# Antibody Substitutions Against 40S Ribosomal Protein S7

The target is eukaryotic 40S ribosomal protein S7: MSAAVKVLSANPTELELQVAQAFIDLEANSDLKAELRPLQFKSVKEIEVSGNKKAIVILVPVSLLSAYHKVQIRLTRELEKKFPDQHVVFLAERRILPKPARGSRLGQKRPKSRTLTAVHEKILDDLVFPTEIVGKRVRYCVGGNKIAKVLLDSKDSTNIDYKLETFQSIYQKLTGKQVVFEIPSKTL

The starting antibody Fv, numbered sequentially along each chain: VH: QVHLVQSGAEVKKPGASVKVSCKASGYTLTKRGIHWVRQAPGQRLEWMGWIFLKIGATRYSQKFQDRVTITRDTSASTAYMELSSLRSEDTAVYYCALRTRGDWSSGFDIWGQGTMVTVSS VL: DIVMTQSPDSLAVSLGERATINCKSSQNPYHFILGKSLLAWYQQKPGQPPKLLFYWASTRASGVPDRFSGSGSGTDFTLTISSLQAEDVAVYYCHQEGSRSLTFGGGTKVEIK

The predicted pose of the binder on its target:
């Protein structure tokens, strides 16, 4: 099957088809065939990060997220080999429902998982996988700005510690919020 | 400027096949997806599929996937759409189209002139 | 597939008056990262290919007169001609690219009353 089966966007870009071809090549040339075969993605976007560097953000269906997690460490390494000088990042697509208008007579309640705040929190989880968030503090600055300090578990942190600045840039671009990721000293 | 020029009108019998060509002038064709869209007389536009010429990747709409084949000749800057097992309902104008932007969906700003295919007994 | 429903099917408007065309999609064609609705509008005159008017719901294509405007979000979209001209007599189509397939609305024929 062609690379087009991996990409869910209606009118794929060249980059999306290149990433899709990388998925097909890895599926054919590795012991991950069974794990890679069901994977599809919605879109790919280059995001400019600090220092004129770019990151490749792969947007995946939330229904496939657990399947991605099974292979994501190895898939990320292989994609970064194919796209040198670019960090590869996976995010699940989650829609944000608008807050109901005050006094609205609509009877349907908005799930909390579809709120702006809930979706933004899930973006943090996606960015740092396989690392876990063990603590968060928000500092409110003069002028109404806030900076979230996000503490990461040191377990498995070597898989993502070279990308912390990239994650901060992506989060700022997607949400408008400032975040600083911190990894405590590793235990010996 | 990018122009799309299609092959001329065709008259076919039911059960036959038709192959419509779409030739691009300009250098951007290899970096763009070429789409095929048809319009039966008085009916809405129907998307049939696309080909991305550089890679050769294709996608077909579910309605046409069993009868349509989209191919390319990159040296001639030409895409082809072949529709098999023609029926009278396939009588339509067939268009090729592309977008000139390289980003996400921005609509089709370049269209071929259209190719009338008439299927009659 | 996302079903696109246009209303009205036809519209007769006096020269210089406002024409309003509605398009409803069965699902929201919004792109999370781009932050845009993947919806386009086309004008088609007899014997001619469609001409792109708007993409991303409200972004004007090159050469489209200021009397045209595109708006909307969610599943509801509108094309407006603020002051109808004789050359605006055509069929207008909405078009979505928010799923794996691309679909068009049924069209709205605009005529002079």
């Amino acid at each position: 099957m062609s690379a087009a089966v991996k990409v869910l966007s209606a009118n794929p870009t060249e980059l999306e088809l290149q990433v899709a071809q990388a998925f097909i090549d890895l599926e054919a040339n590795s012991d991950l065939k069974a794990e890679l075969r069901p994977l599809q993605f919605k879109s790919v976007k280059e995001i400019e990060v600090s220092g004129n560097k770019k990151a490749i953000v792969i947007l995946v269906p939330v229904s496939l997220l657990s399947a991605y997690h099974k292979v994501q460490i190895r898939l990320t390494r292989e994609l970064e080999k194919k796209f040198p000088d670019q960090h590869v990042v996976f995010l699940a697509e989650r829609r944000i429902l608008p807050k109901p208008a005050r006094g609205s007579r609509l009877g349907q309640k908005r799930p909390k998982s579809r709120t702006l705040t809930a979706v933004h929190e899930k973006i943090l989880d996606d960015l740092v996988f396989p690392t876990e968030i063990v603590g968060k503090r928000v500092r409110y600055c003069v002028g109404g700005n806030k900076i979230a300090k996000v503490l990461l578990d040191s377990k498995d942190s070597t898989n993502i510690d070279y990308k912390l600045e990239t994650f901060q840039s992506i989060y700022q671009k997607l949400t408008g919020k400032q975040v600083v990721f911190e990894i405590p000293s590793k235990t010996l | 400027q990018v122009h799309l020029v299609q092959s001329g009108a065709e008259v076919k019998k039911p059960g036959a096949s038709v192959k419509v060509s779409c030739k691009a002038s300009g250098y951007t064709l290899t970096k763009r997806g070429i789409h095929w869209v048809r319009q039966a007389p008085g009916q809405r536009l129907e998307w049939m599929g696309w080909i991305f010429l550089k890679i050769g990747a294709t996608r077909y709409s579910q309605k046409f996937q069993d009868r349509v084949t989209i191919t390319r000749d990159t040296s001639a800057s030409t895409a082809y759409m072949e529709l098999s097992s023609l029926r009278s309902e396939d009588t339509a104008v067939y268009y090729c189209a592309l977008r000139t932007r390289g980003d996400w969906s921005s609509g089709f700003d370049i269209w071929g002139q259209g190719t009338m295919v008439t299927v009659s007994s | 597939d996302i079903v696109m429903t246009q209303s009205p099917d036809s519209l007769a408007v006096s020269l210089g008056e406002r024409a309003t065309i509605n398009c409803k999609s069965s699902q929201n064609p919004y792109h999370f990262i781009l932050g845009k609705s993947l919806l386009a509008w086309y004008q088609q005159k007899p014997g001619q290919p469609p001409k792109l008017l708007f993409y991303w719901a409200s972004t004007r294509a090159s050469g489209v007169p200021d009397r045209f405007s595109g708006s909307g979000s969610g599943t509801d979209f509108t094309l407006t001609i603020s002051s109808l001209q004789a050359e605006d007599v055509a069929v207008y189509y909405c078009h979505q690219e928010g799923s794996r397939s691309l679909t068009f609305g049924g069209g709205t024929k605009v005529e002079i009353k």

All structures and binding effects described here are computed, not measured.

## Step 1: Heavy D103G

Heavy D103G, in CDR-H3, is predicted to bind far worse than the starting template. Heavy Asp103 only grazes target Thr13, yet the glycine variant cannot be placed reliably on the target. So light a contact does not explain the loss; glycine may loosen the loop.

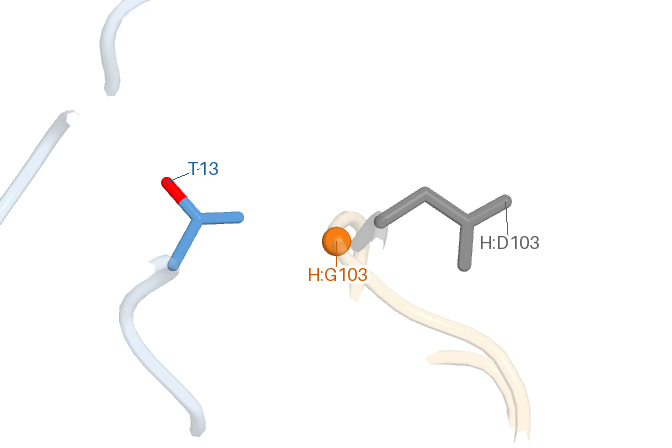
Heavy D103G near target Thr13, with the old side chain gray, the new one orange and target residues blue. Throughout, dashed lines are the polar contacts of just the one model drawn; only those that persist from model to model count as bonds in the text.

## Step 2: Heavy F52L

In CDR-H2, heavy F52L is computed to be strongly unfavorable. The phenylalanine rests against target Thr13, Glu14 and Leu17, where a loop enters a helix. With leucine, no dependable binding mode emerges, suggesting that a smaller, branched hydrophobe cannot replace the flat ring.

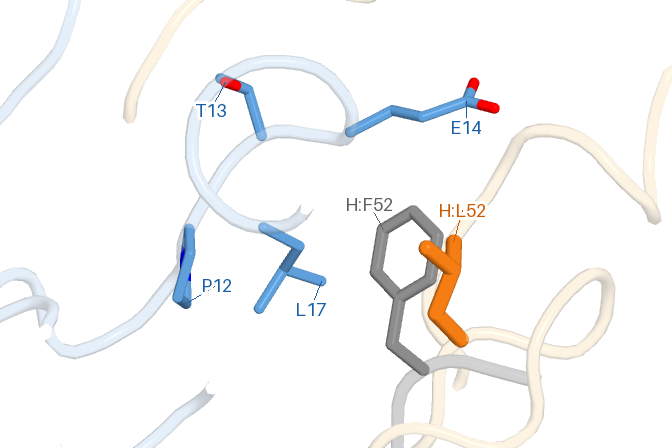
Heavy F52L with target Pro12, Thr13, Glu14 and Leu17.

## Step 3: Light S99E/R100G

The CDR-L3 variant light S99E/R100G is predicted to bind better and becomes the template. Light Ser99 has a backbone hydrogen bond to target Ala10, a role that passes to light Gly98. The new Glu99 forms a salt bridge with target Lys42, although it also approaches the like charge of target Glu93. Where light Arg100 leans on target Leu8, Gly100 bonds to it backbone to backbone. Charge pairing and main-chain fit may both contribute, but their effects cannot be separated.

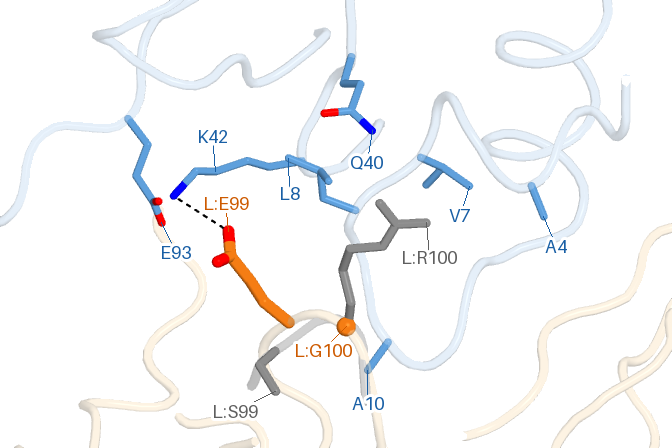
Light S99E/R100G with target residues including Leu8, Ala10, Lys42 and Glu93.

## Step 4: Heavy W50L

With heavy W50L in CDR-H2, the antibody is predicted to bind much worse. The indole lies against target Ala4, Pro12 and Leu17 and hydrogen-bonds to the backbone of Ala10. Leucine has neither that breadth nor a side-chain donor, which probably explains why the variant's placement is uncertain.

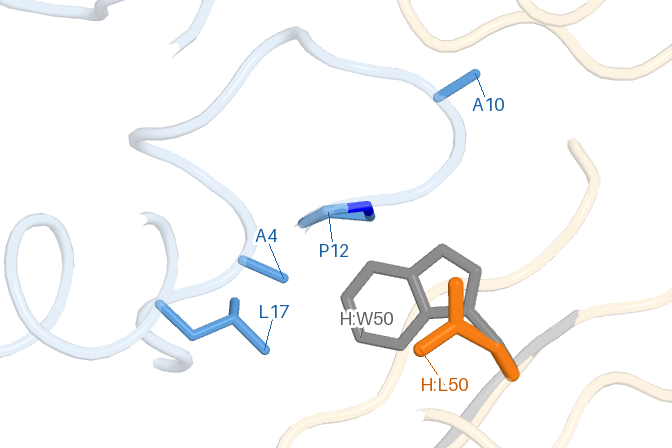
Heavy W50L, laid onto the template's pose, with target Ala4, Ala10, Pro12 and Leu17.

## Step 5: Heavy T58I/R59N

Heavy T58I/R59N, also in CDR-H2, is computed to be highly unfavorable. Heavy Thr58 merely brushes target Ser2 and Ala4, whereas heavy Arg59 hydrogen-bonds to the target backbone at Ala4, Val7 and Ser9. The variant yields no trustworthy complex. Asparagine is plausibly too short to span those sites, though the isoleucine may share the blame.

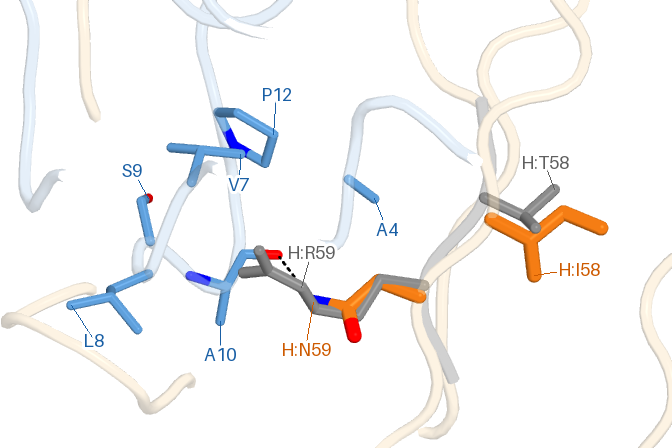
Heavy T58I/R59N with target residues including Ala4, Val7 and Ser9.

## Step 6: Light E99D/S101A

The CDR-L3 pair light E99D/S101A gives a design predicted to bind far worse. In the template, light Glu99 pairs with target Lys42, and light Ser101 skims target Ala10. The variant's binding geometry is unresolved. The shorter aspartate may miss the lysine, but the lost serine hydroxyl could also matter.

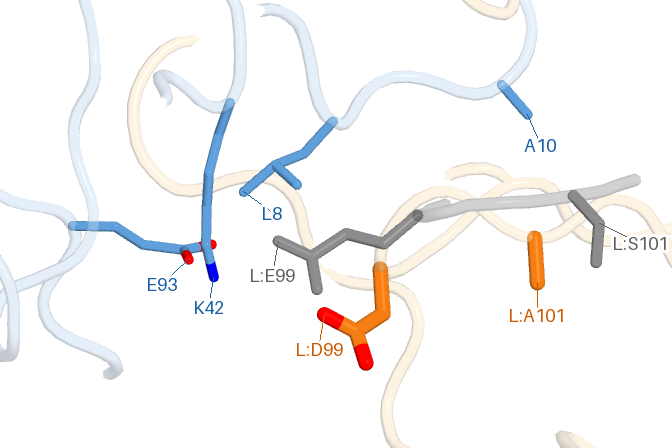
Light E99D/S101A with target Leu8, Ala10, Lys42 and Glu93.

## Step 7: Light L102I

Light L102I, in CDR-L3, is computed to be roughly neutral, and the template keeps leucine. Leucine meets target Ala10 and Asn11, while isoleucine retains only Ala10. Heavy Phe52 also loses touch with target Pro12, and light Phe32 with target Val119. These particular contacts appear to count for little.

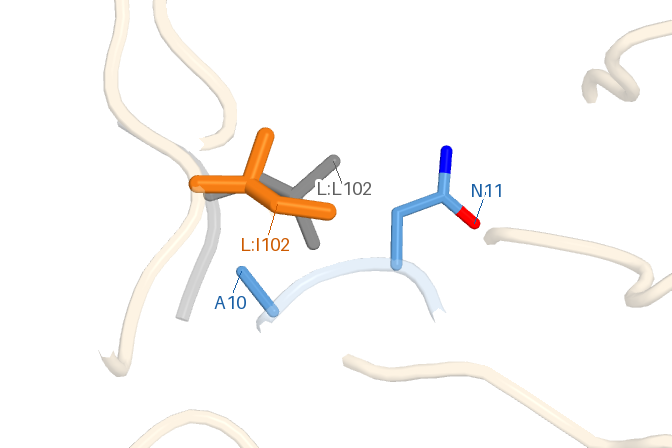
Light L102I beside target Ala10 and Asn11.

## Step 8: Heavy D103N

Heavy D103N, in CDR-H3, is computed to be very unfavorable. The aspartate still has only marginal contact with target Thr13, yet its amide counterpart leaves the docking uncertain. Since glycine also fares badly, the carboxylate may support the loop's shape or charge balance; the interface contacts offer no explanation.

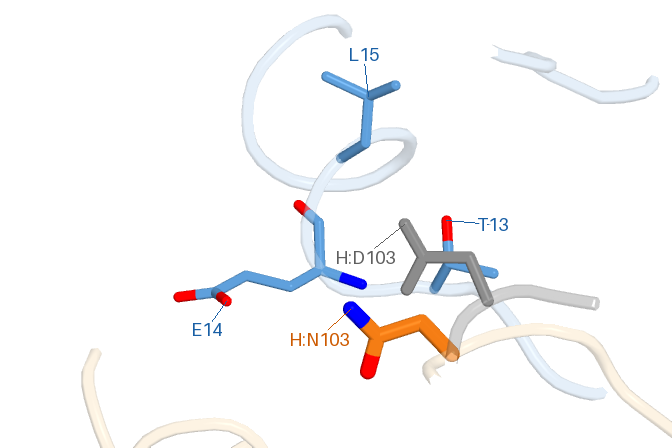
Heavy D103N, laid onto the template's pose, near target Thr13, Glu14 and Leu15.

## Step 9: Heavy R99G

The antibody carrying heavy R99G in CDR-H3 is predicted to bind better and becomes the template. Heavy Arg99 hydrogen-bonds to the backbone and side chain of target Asn11, which glycine scarcely reaches. However, neighboring heavy Thr100 now bonds to both parts of that asparagine. Removing the bulky arginine apparently lets the loop engage the same partner in a better way.

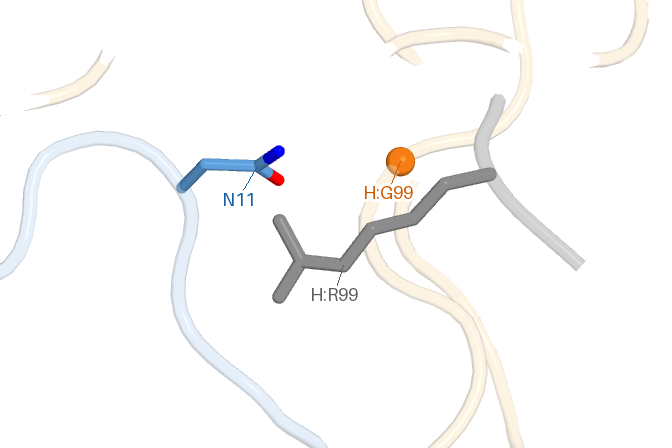
Heavy R99G at target Asn11, with the previous binder laid onto the new pose.

## Step 10: Heavy F52L

On the updated template, heavy F52L is again predicted to bind far worse. The ring here covers target Pro12, Thr13 and Leu17, and leucine once more gives no credible arrangement. The preference for phenylalanine thus persists through the changes in CDR-L3 and CDR-H3.

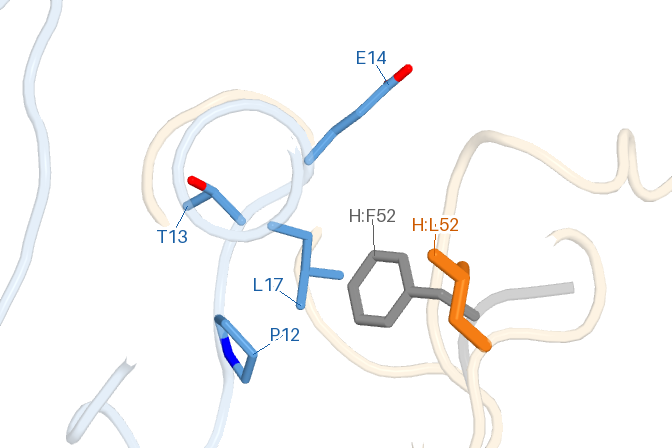
Heavy F52L beside target Pro12, Thr13, Glu14 and Leu17.

## Step 11: Heavy I55K

The CDR-H2 substitution heavy I55K is computed to be unfavorable. Isoleucine sits against Leu17 on the target helix, whereas lysine makes only glancing contact with target Gln21. Heavy Arg59 also loses its hydrogen bond to target Ala4. A charged side chain seems a poor partner for the nonpolar leucine.

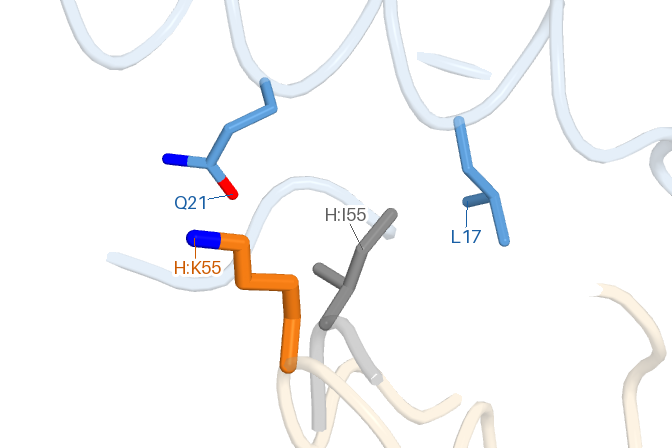
Heavy I55K with target Leu17 and Gln21.

## Step 12: Light I33F

Light I33F, in CDR-L1, is predicted to bind far better and is carried into the template. Isoleucine contacts target Lys45, Val57 and Leu59 on the strands and Leu174 on a helix. Phenylalanine keeps these and adds Ser43 and Val44, probably filling this largely nonpolar patch more completely.

Elsewhere, heavy Trp104 gains a hydrogen bond to target Ser43, and light Glu99 settles against target Leu8. Light Phe32 gives up target Ile123, and light Glu97 loses its packing against target Asn11.

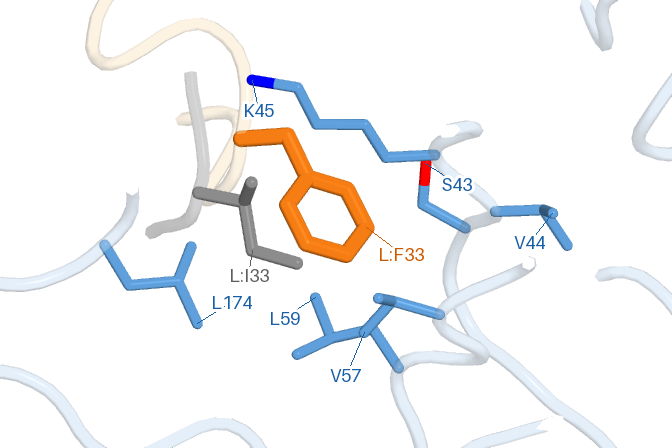
Light I33F with target Ser43, Val44, Lys45, Val57, Leu59 and Leu174.

## Step 13: Light F33Y

Adding a hydroxyl through light F33Y is computed to be strongly unfavorable. Of phenylalanine's target partners, tyrosine keeps only Leu59 and Leu174. The hydrogen bonds from heavy Trp104 to target Ser43 and from light Gly98 to target Ala10 disappear, as does the contact of light Glu99 with target Leu8. The patch may lack room or a polar partner for the hydroxyl, displacing the ring.

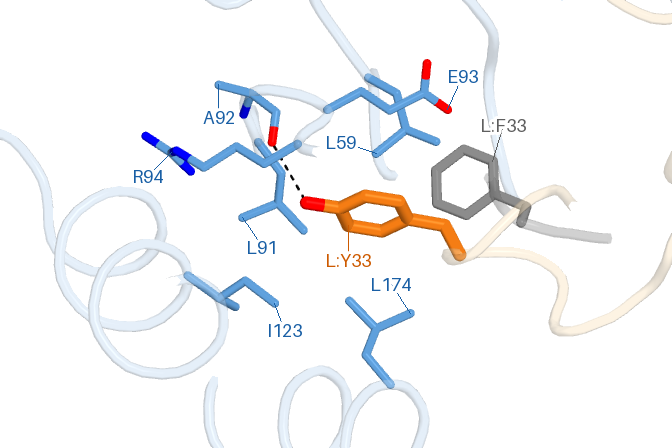
Light F33Y with target residues including Leu59, Glu93, Ile123 and Leu174.

## Step 14: Heavy I55N/Light F33V

The combination heavy I55N/light F33V is predicted to bind much worse than the template. Heavy Asn55 loses isoleucine's contact with target Leu17 and just reaches Gln21. Light Val33 holds target Lys45, Val57, Leu59 and Leu174 but releases Ser43 and Val44. The supporting contacts of heavy Trp104, light Gly98 and light Glu99 lapse as in step 13. Reduced packing at either substituted site could be responsible.

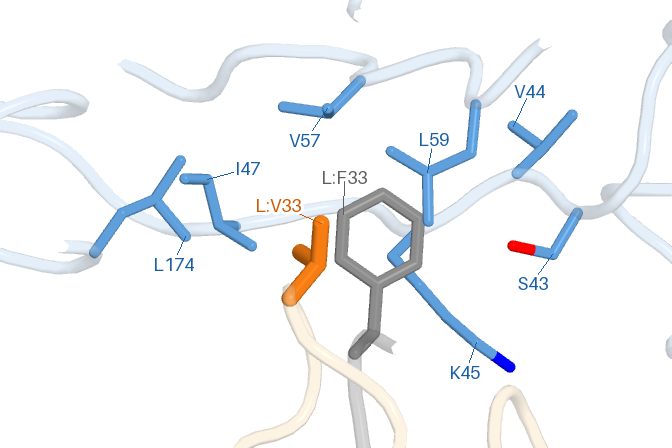
Light F33V with target residues including Ser43, Val44, Lys45, Val57, Leu59 and Leu174.

## The Resulting Design

The best design combines heavy R99G with light I33F/S99E/R100G. It is predicted to bind far better than the start, and its interface is modelled with confidence.

Final sequence: VH: QVHLVQSGAEVKKPGASVKVSCKASGYTLTKRGIHWVRQAPGQRLEWMGWIFLKIGATRYSQKFQDRVTITRDTSASTAYMELSSLRSEDTAVYYCALGTRGDWSSGFDIWGQGTMVTVSS VL: DIVMTQSPDSLAVSLGERATINCKSSQNPYHFFLGKSLLAWYQQKPGQPPKLLFYWASTRASGVPDRFSGSGSGTDFTLTISSLQAEDVAVYYCHQEGEGSLTFGGGTKVEIK

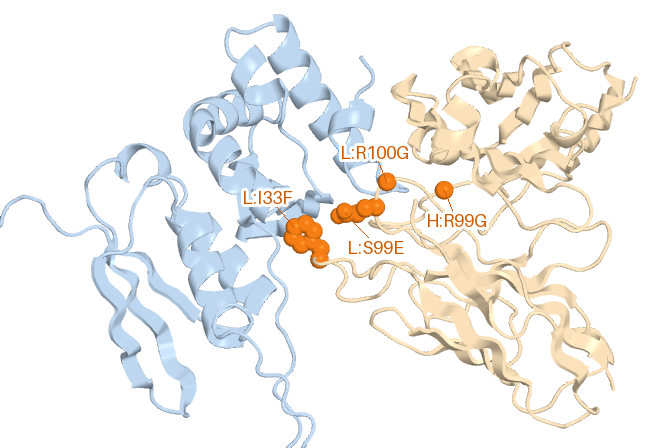
The whole final complex, with the target pale blue, the binder pale orange and side chains that differ from the start as orange spheres.

## What the Target Wants

Over target Ser43 to Lys45, Val57, Leu59 and Leu174, the predictions favor a nonpolar aromatic ring at light 33: phenylalanine is preferred to isoleucine and tyrosine. Around target Pro12 and Leu17, they favor the broad rings of heavy Trp50 and Phe52, with hydrophobic heavy Ile55 alongside.

The target's N-terminal segment calls for hydrogen bonds. Heavy Arg59 and the backbones of light Gly98 and Gly100 engage its main chain, while heavy His35 and Thr100 hold target Asn11, with glycine favored at heavy 99. Light Glu99 supplies a long acidic partner for target Lys42.

The predictions argue against leucine at heavy 50 or 52, lysine at heavy 55 and a ring hydroxyl at light 33. They also disfavor heavy T58I/R59N, light E99D/S101A and heavy I55N/light F33V, each judged only as a pair. Heavy Asp103 is best retained, however little of the target it touches.